# Side-chain replacements in an antibody Fv modelled against a phage protein

The target is a phage protein, or possibly one domain of it: MFRIIFPNTWYVDHHGTPCRILRSTHNKVHYIRKGRTCIASMFRFNHDFEPVNKADADRIAEEIETAEHIKKLRAIRRK

The starting Fv, numbered sequentially along each chain, is: VH: QVQLQQPGAEVVKPGASVRLSCKASGYIFTLSIINWVKQRPGQGLEWIGNINIRNGKINHNEKFKSKATLTADTSSSTAYMQLSSLTSDDSAVYYCARSMQRGGKFLYWGQGTTLTVSS VL: DVQMTQSPASLSVSVGETVTITCRASENINKELAWYQQKQGKSPQLLVYAASLLDAGVPSRFSGSGSGTQYSLKINSLQSEDFGSYYCQHYKNGLSTFGSGTKLEIK

All structures and binding effects described here come from computation rather than measurement.

## Trial 1: H:L31I + H:M100Q + L:D55R

With H:L31I + H:M100Q + L:D55R in place, the binder is predicted to outperform the starting design, and all three replacements carry forward. (H: and L: mark the binder's heavy and light chains; unprefixed residues are the target's.)

In CDR-H1, H:I31 rests against V12, which leucine only grazed. In CDR-H3, H:Q100 keeps methionine's packing on H14 and E50, gives up that on D48 and F49, and hydrogen-bonds to the D48 backbone. In CDR-L2, L:R55 loses aspartate's faint contact with H14. Elsewhere, H:Y27 reaches E63, H:I28 reaches G16 and H:R98 bonds to the H14 backbone, while H:K105 loses its salt bridge with D48. An amide plausibly suits this polar patch, but no replacement can be credited individually.

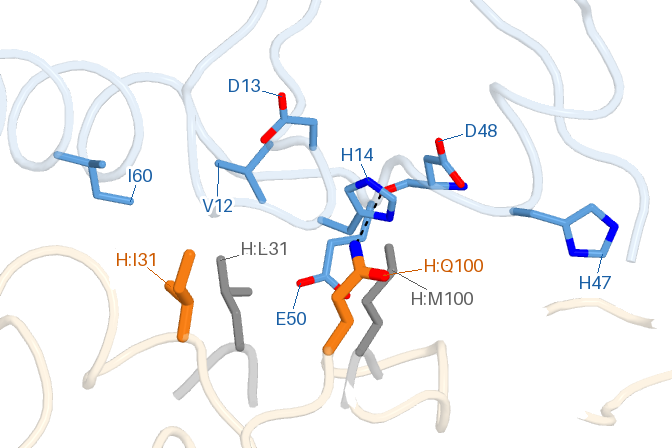
H:M100Q and H:L31I near V12, H14, D48 and E50, with old side chains gray, new ones orange and target residues blue. Dashes in these pictures mark polar contacts in a single prediction; the discussion ignores those that don't recur across predictions.

## Trial 2: H:Y27F + H:Q100H + L:A50S

With H:Y27F + H:Q100H + L:A50S, the binder may well bind far less avidly than the best design so far, according to the prediction. No reliable pose emerges. Previously, H:Y27 in CDR-H1 lay against the helical I60, E63 and I64, H:Q100 bonded to the D48 backbone, and L:A50 in CDR-L2 touched H47. Any of these changes could be responsible.

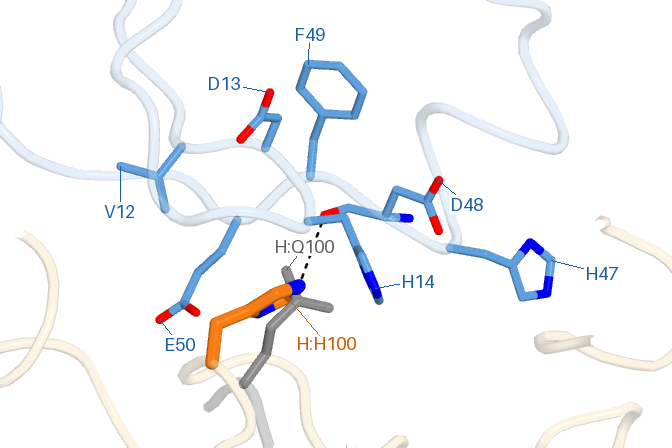
H:Q100H with H14, D48 and E50.

## Trial 3: H:I31N + H:Q100G + H:L107V

The predicted effect of H:I31N + H:Q100G + H:L107V is strongly unfavorable for binding. The complex cannot be modelled with confidence. Asparagine puts a polar group where H:I31 met V12, glycine removes the H:Q100 amide, and valine shortens the CDR-H3 side chain covering H14. Each is a plausible cost.

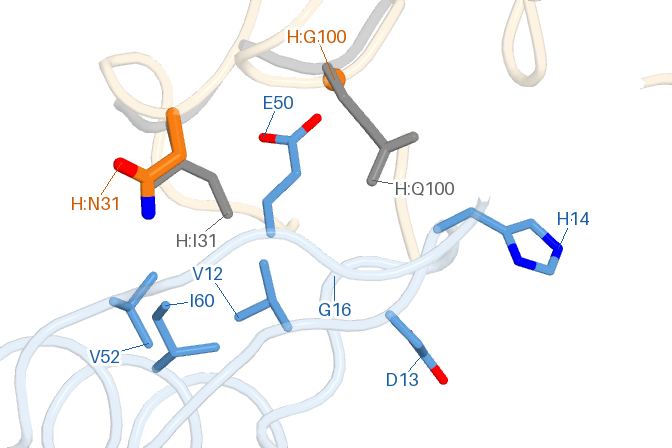
H:Q100G and H:I31N with V12, H14 and E50.

## Trial 4: H:Y27F

The binder with H:Y27F is predicted to underperform the best design so far. Tyrosine packed on I60, E63 and I64, whereas phenylalanine finds no lasting contact. H:I28 also leaves G16, and H:I31 leaves V12. Since only a hydroxyl is removed, that group may help seat CDR-H1 against the partly charged helix.

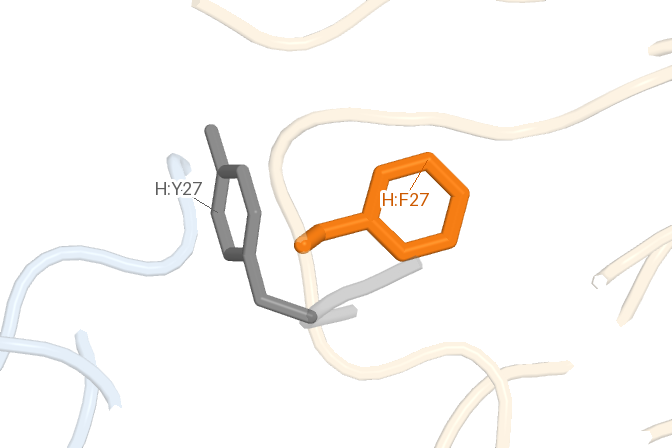
H:Y27F, with the old binder laid onto the new pose and no target residue close enough to draw.

## Trial 5: H:Y27L + H:L107E + H:Y108W

Taken together, H:Y27L + H:L107E + H:Y108W appear to strongly disfavor predicted binding. The model yields no dependable pose. The replacements remove the ring lying on the helix, put a charge where H:L107 covered H14, and enlarge H:Y108, the CDR-H3 residue that packed on and hydrogen-bonded to H15. Their effects cannot be separated.

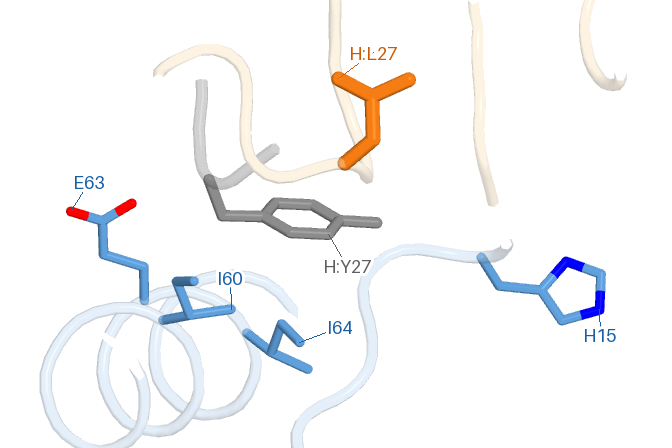
H:Y27L laid onto the earlier design's pose, with H15, I60, E63 and I64.

## Trial 6: L:Y49S

If L:Y49S is made, the binder is expected to bind much worse. This framework tyrosine packed on H14 and D48 and hydrogen-bonded to D48. Serine retains a hydroxyl but is apparently too short to engage the target. Hydrogen bonds from H:R98 and H:K105 to H14 and from H:R102 to E50 also vanish, suggesting that the ring helps position CDR-H3.

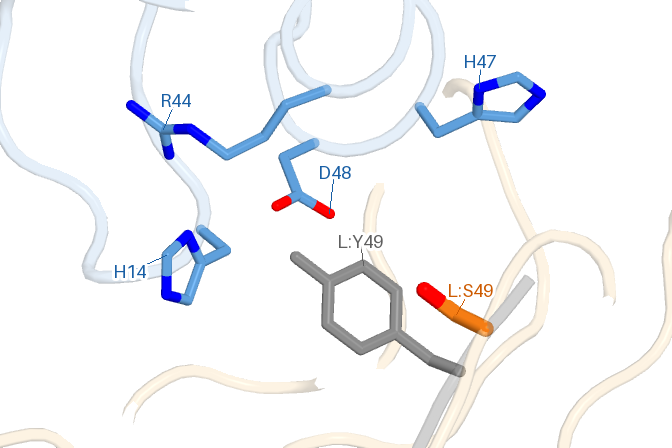
L:Y49S with H14, H47 and D48.

## Trial 7: H:K105Q

With H:K105Q in place, the binder is predicted to fall far short of the best design so far. This CDR-H3 lysine lay along H14 and hydrogen-bonded to both H14 and the H47 backbone. With glutamine, the pose becomes uncertain. A shorter, neutral side chain probably cannot replace lysine's reach and charge beside the acidic D48.

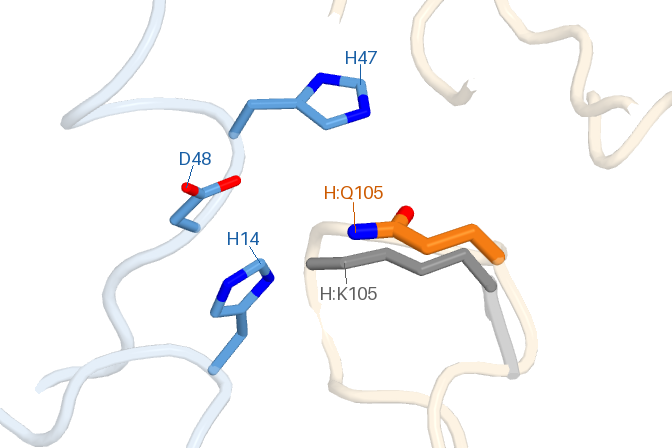
H:K105Q with H14, H47 and D48.

## Trial 8: H:Y27V

With H:Y27V, the modelled binder may well bind less avidly. Valine only brushes G16 and I60, instead of covering the helix. H:I28 moves from G16 to D56, H:I31 leaves V12, and H:R98 loses its bond to H14. The H:K105 salt bridge with D48 returns without compensating. With phenylalanine also faring worse, the position seems to need both tyrosine's size and its hydroxyl.

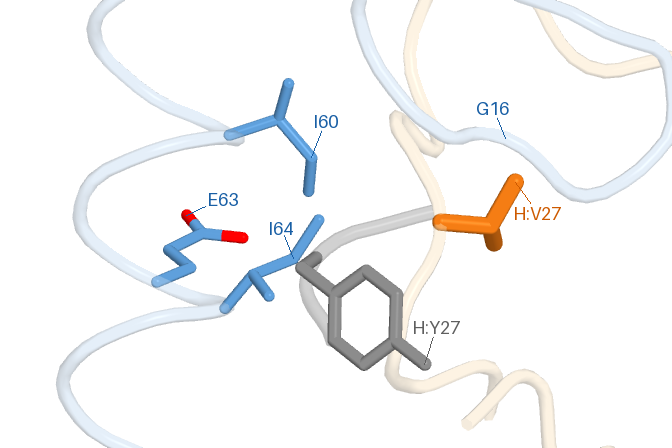
H:Y27V with G16, I60, E63 and I64.

## Trial 9: H:I28L + H:I31L + H:R102L

The computed effect of H:I28L + H:I31L + H:R102L is unfavorable for binding. In CDR-H1, H:L28 trades G16 for D56, R59 and I60, and H:L31 touches V52 as well as V12. In CDR-H3, H:L102 removes a positive charge near R3, keeps the backbone bond to E50, and packs on M1 and E50 instead of P51. H:Y27 loses E63. These mostly reasonable contacts do not explain the decline.

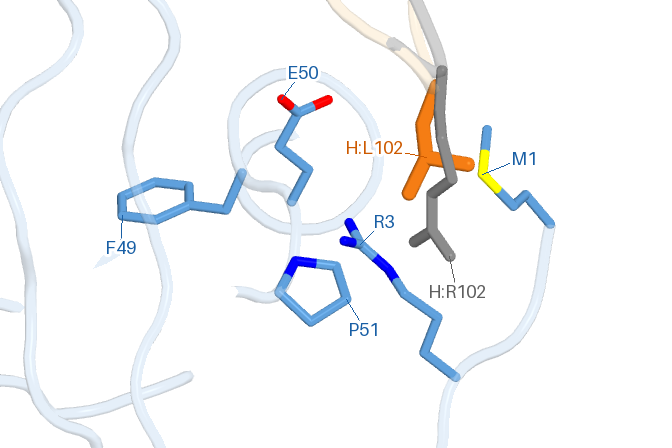
H:R102L with M1, R3, E50 and P51.

## Trial 10: H:I31L + H:R98V + H:L107V

The binder with H:I31L + H:R98V + H:L107V is predicted to greatly underperform the best design so far. No trustworthy pose results. Valine cannot reproduce the side-chain bond from H:R98, in CDR-H3, to the H14 backbone, and the packing on V12 and H14 is altered too. The cause remains unresolved.

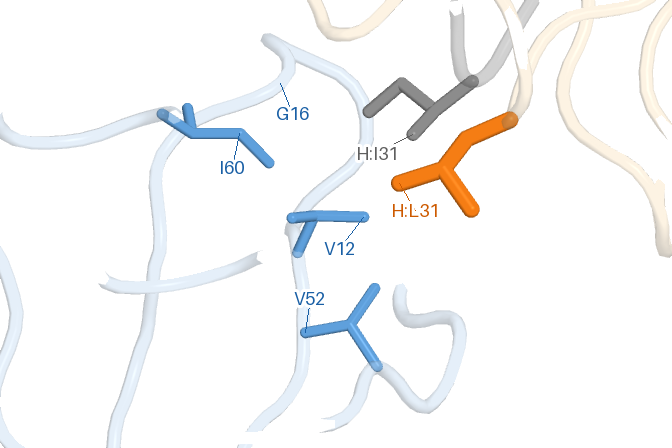
H:I31L with V12, G16, V52 and I60.

## Trial 11: H:G103H

Taken on its own, H:G103H appears to favor predicted binding, and it joins the best design so far. Glycine at this CDR-H3 position made no persistent contact. Histidine packs on H47 and D48 and hydrogen-bonds to the F49 backbone. Its polar ring likely fills unused space at the end of the target helix.

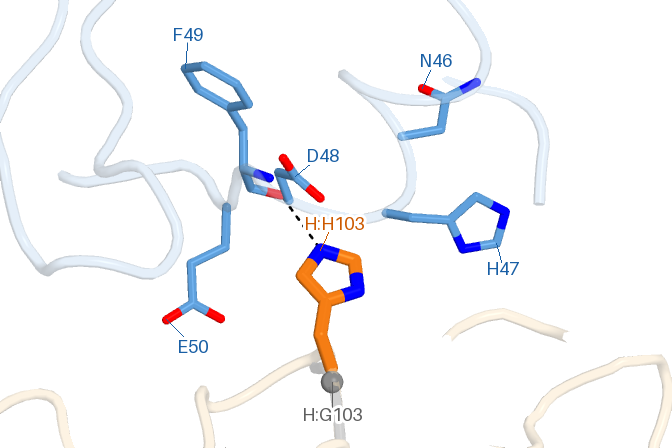
H:G103H with H47, D48 and F49.

## Trial 12: H:L107V

If H:L107V is made, the binder is expected to bind worse. Valine still packs on H14, while L:A50 gains F43 and L:L53 loses H47. The shorter side chain may fit less snugly, though the contacts offer little explanation. This replacement may have contributed in trials 3 and 10.

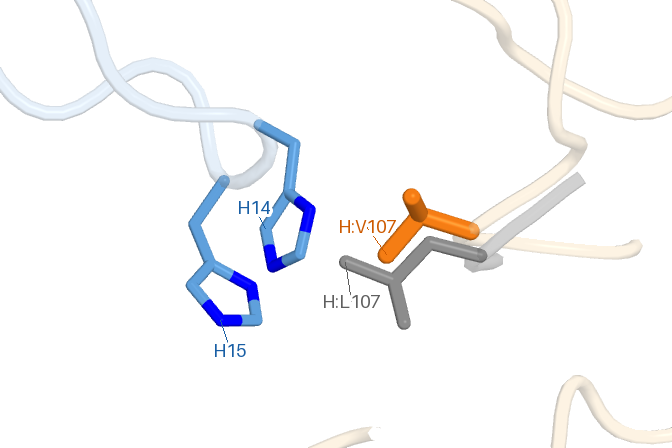
H:L107V with H14 and H15.

## Trial 13: H:T30V

With H:T30V in place, the binder is predicted to outperform the best design so far, and the replacement is kept. Threonine in CDR-H1 hydrogen-bonded to R59, whereas valine has no stable contact. H:Y27 shifts from packing on E63 and I64 to D56 and R59, and hydrogen-bonds to D56. H:R98 loses its bond to H14. The benefit is probably indirect, arising from the reseated tyrosine.

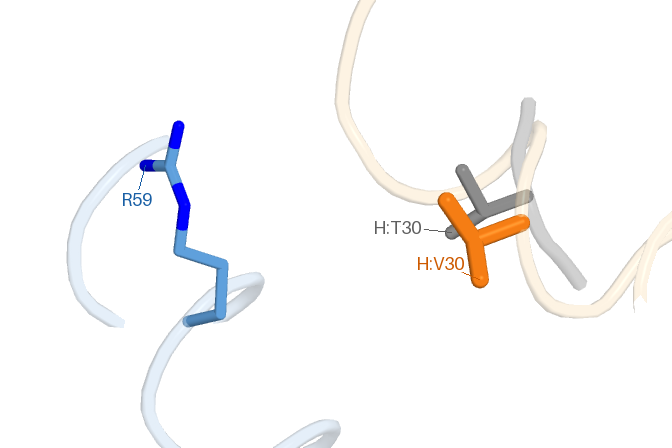
H:T30V with R59.

## Trial 14: H:I28L

With H:I28L, the modelled binder may well bind far less avidly. Isoleucine rested on G16, but leucine only skims H15 and G16. H:Y27 returns to E63 and I64, abandoning D56 and R59, and H:R98 regains its bond to H14. Leucine was also part of the decline in trial 9, so isoleucine's branching near the backbone may help shape CDR-H1.

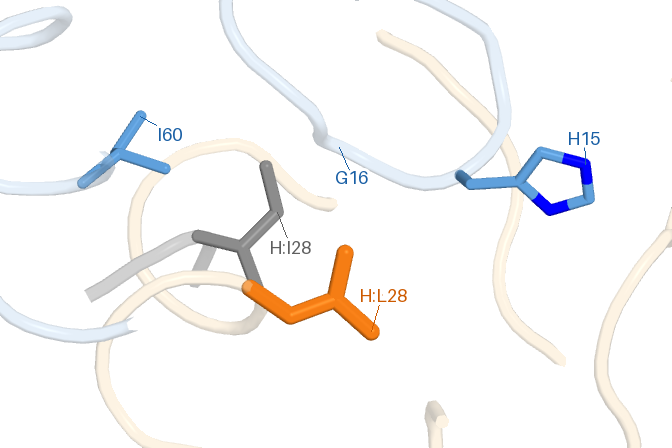
H:I28L with H15, G16 and I60.

## Trial 15: H:Q101L

The predicted effect of H:Q101L is about neutral for binding, and it is not adopted. Both side chains pack on E50, although H:I31 loses a contact with D56. The hydrogen bond to E50 comes from the CDR-H3 backbone, which probably explains the tolerance.

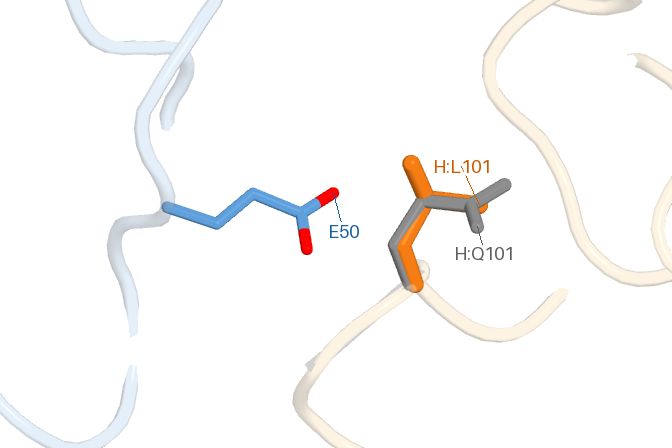
H:Q101L with E50.

## Trial 16: L:R55E

The binder with L:R55E is predicted to roughly match the best design so far, so arginine stays. Arginine had no regular contact, whereas glutamate hydrogen-bonds to H14 and H15. H:H103 gains D48, L:A50 gains F43 and L:L53 gains R44. However, H:Y108 loses its bond to H15, and L:Y49 and L:L53 leave H47. Gains and losses apparently cancel.

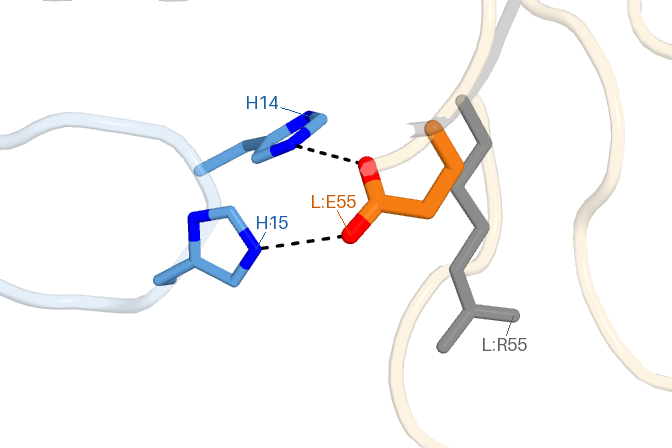
L:R55E with H14 and H15.

## The final design

The best design overall comes from trial 13 and carries H:T30V + H:L31I + H:M100Q + H:G103H + L:D55R. Its interface is modelled with confidence, and it is predicted to bind far better than the start.

Final sequence: VH: QVQLQQPGAEVVKPGASVRLSCKASGYIFVISIINWVKQRPGQGLEWIGNINIRNGKINHNEKFKSKATLTADTSSSTAYMQLSSLTSDDSAVYYCARSQQRHGKFLYWGQGTTLTVSS VL: DVQMTQSPASLSVSVGETVTITCRASENINKELAWYQQKQGKSPQLLVYAASLLRAGVPSRFSGSGSGTQYSLKINSLQSEDFGSYYCQHYKNGLSTFGSGTKLEIK

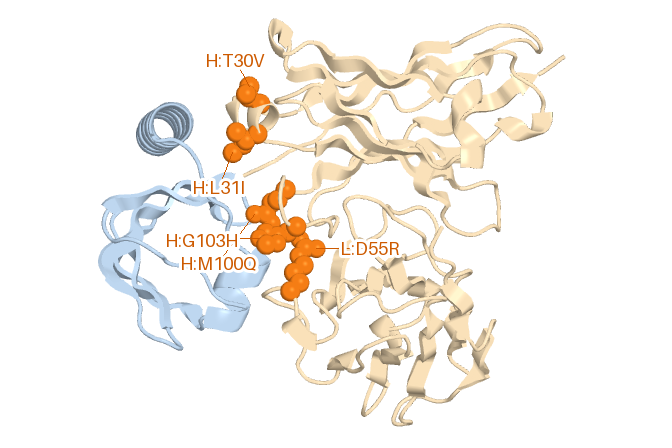
The whole final complex, with the target pale blue, the binder pale orange and side chains that differ from the start as orange spheres.

## What the predictions favor against this target

The interface centers on H14, H15 and the stretch from H47 to E50. Here the predictions favor long or aromatic side chains that both pack and hydrogen-bond: L:Y49, H:K105 and H:H103. The models also place H:Q100 against the D48 backbone and H:Y108 on H15, though neither is tested alone. Over H14, H:L107 is preferred to valine.

At the helix bearing D56, R59 and I60, the predictions favor H:Y27, supported by H:I28 on G16 and valine at H:30. H:I31 packs alongside, and H:R54 forms a salt bridge with D56. H:101 tolerates leucine, and L:55 tolerates either charge.

The predictions argue against shortening L:Y49 or H:L107, replacing H:K105 with glutamine, removing the H:Y27 hydroxyl, or changing H:I28 to leucine. A new hydrogen bond is not enough by itself, as its value appears to depend on whether neighboring contacts survive.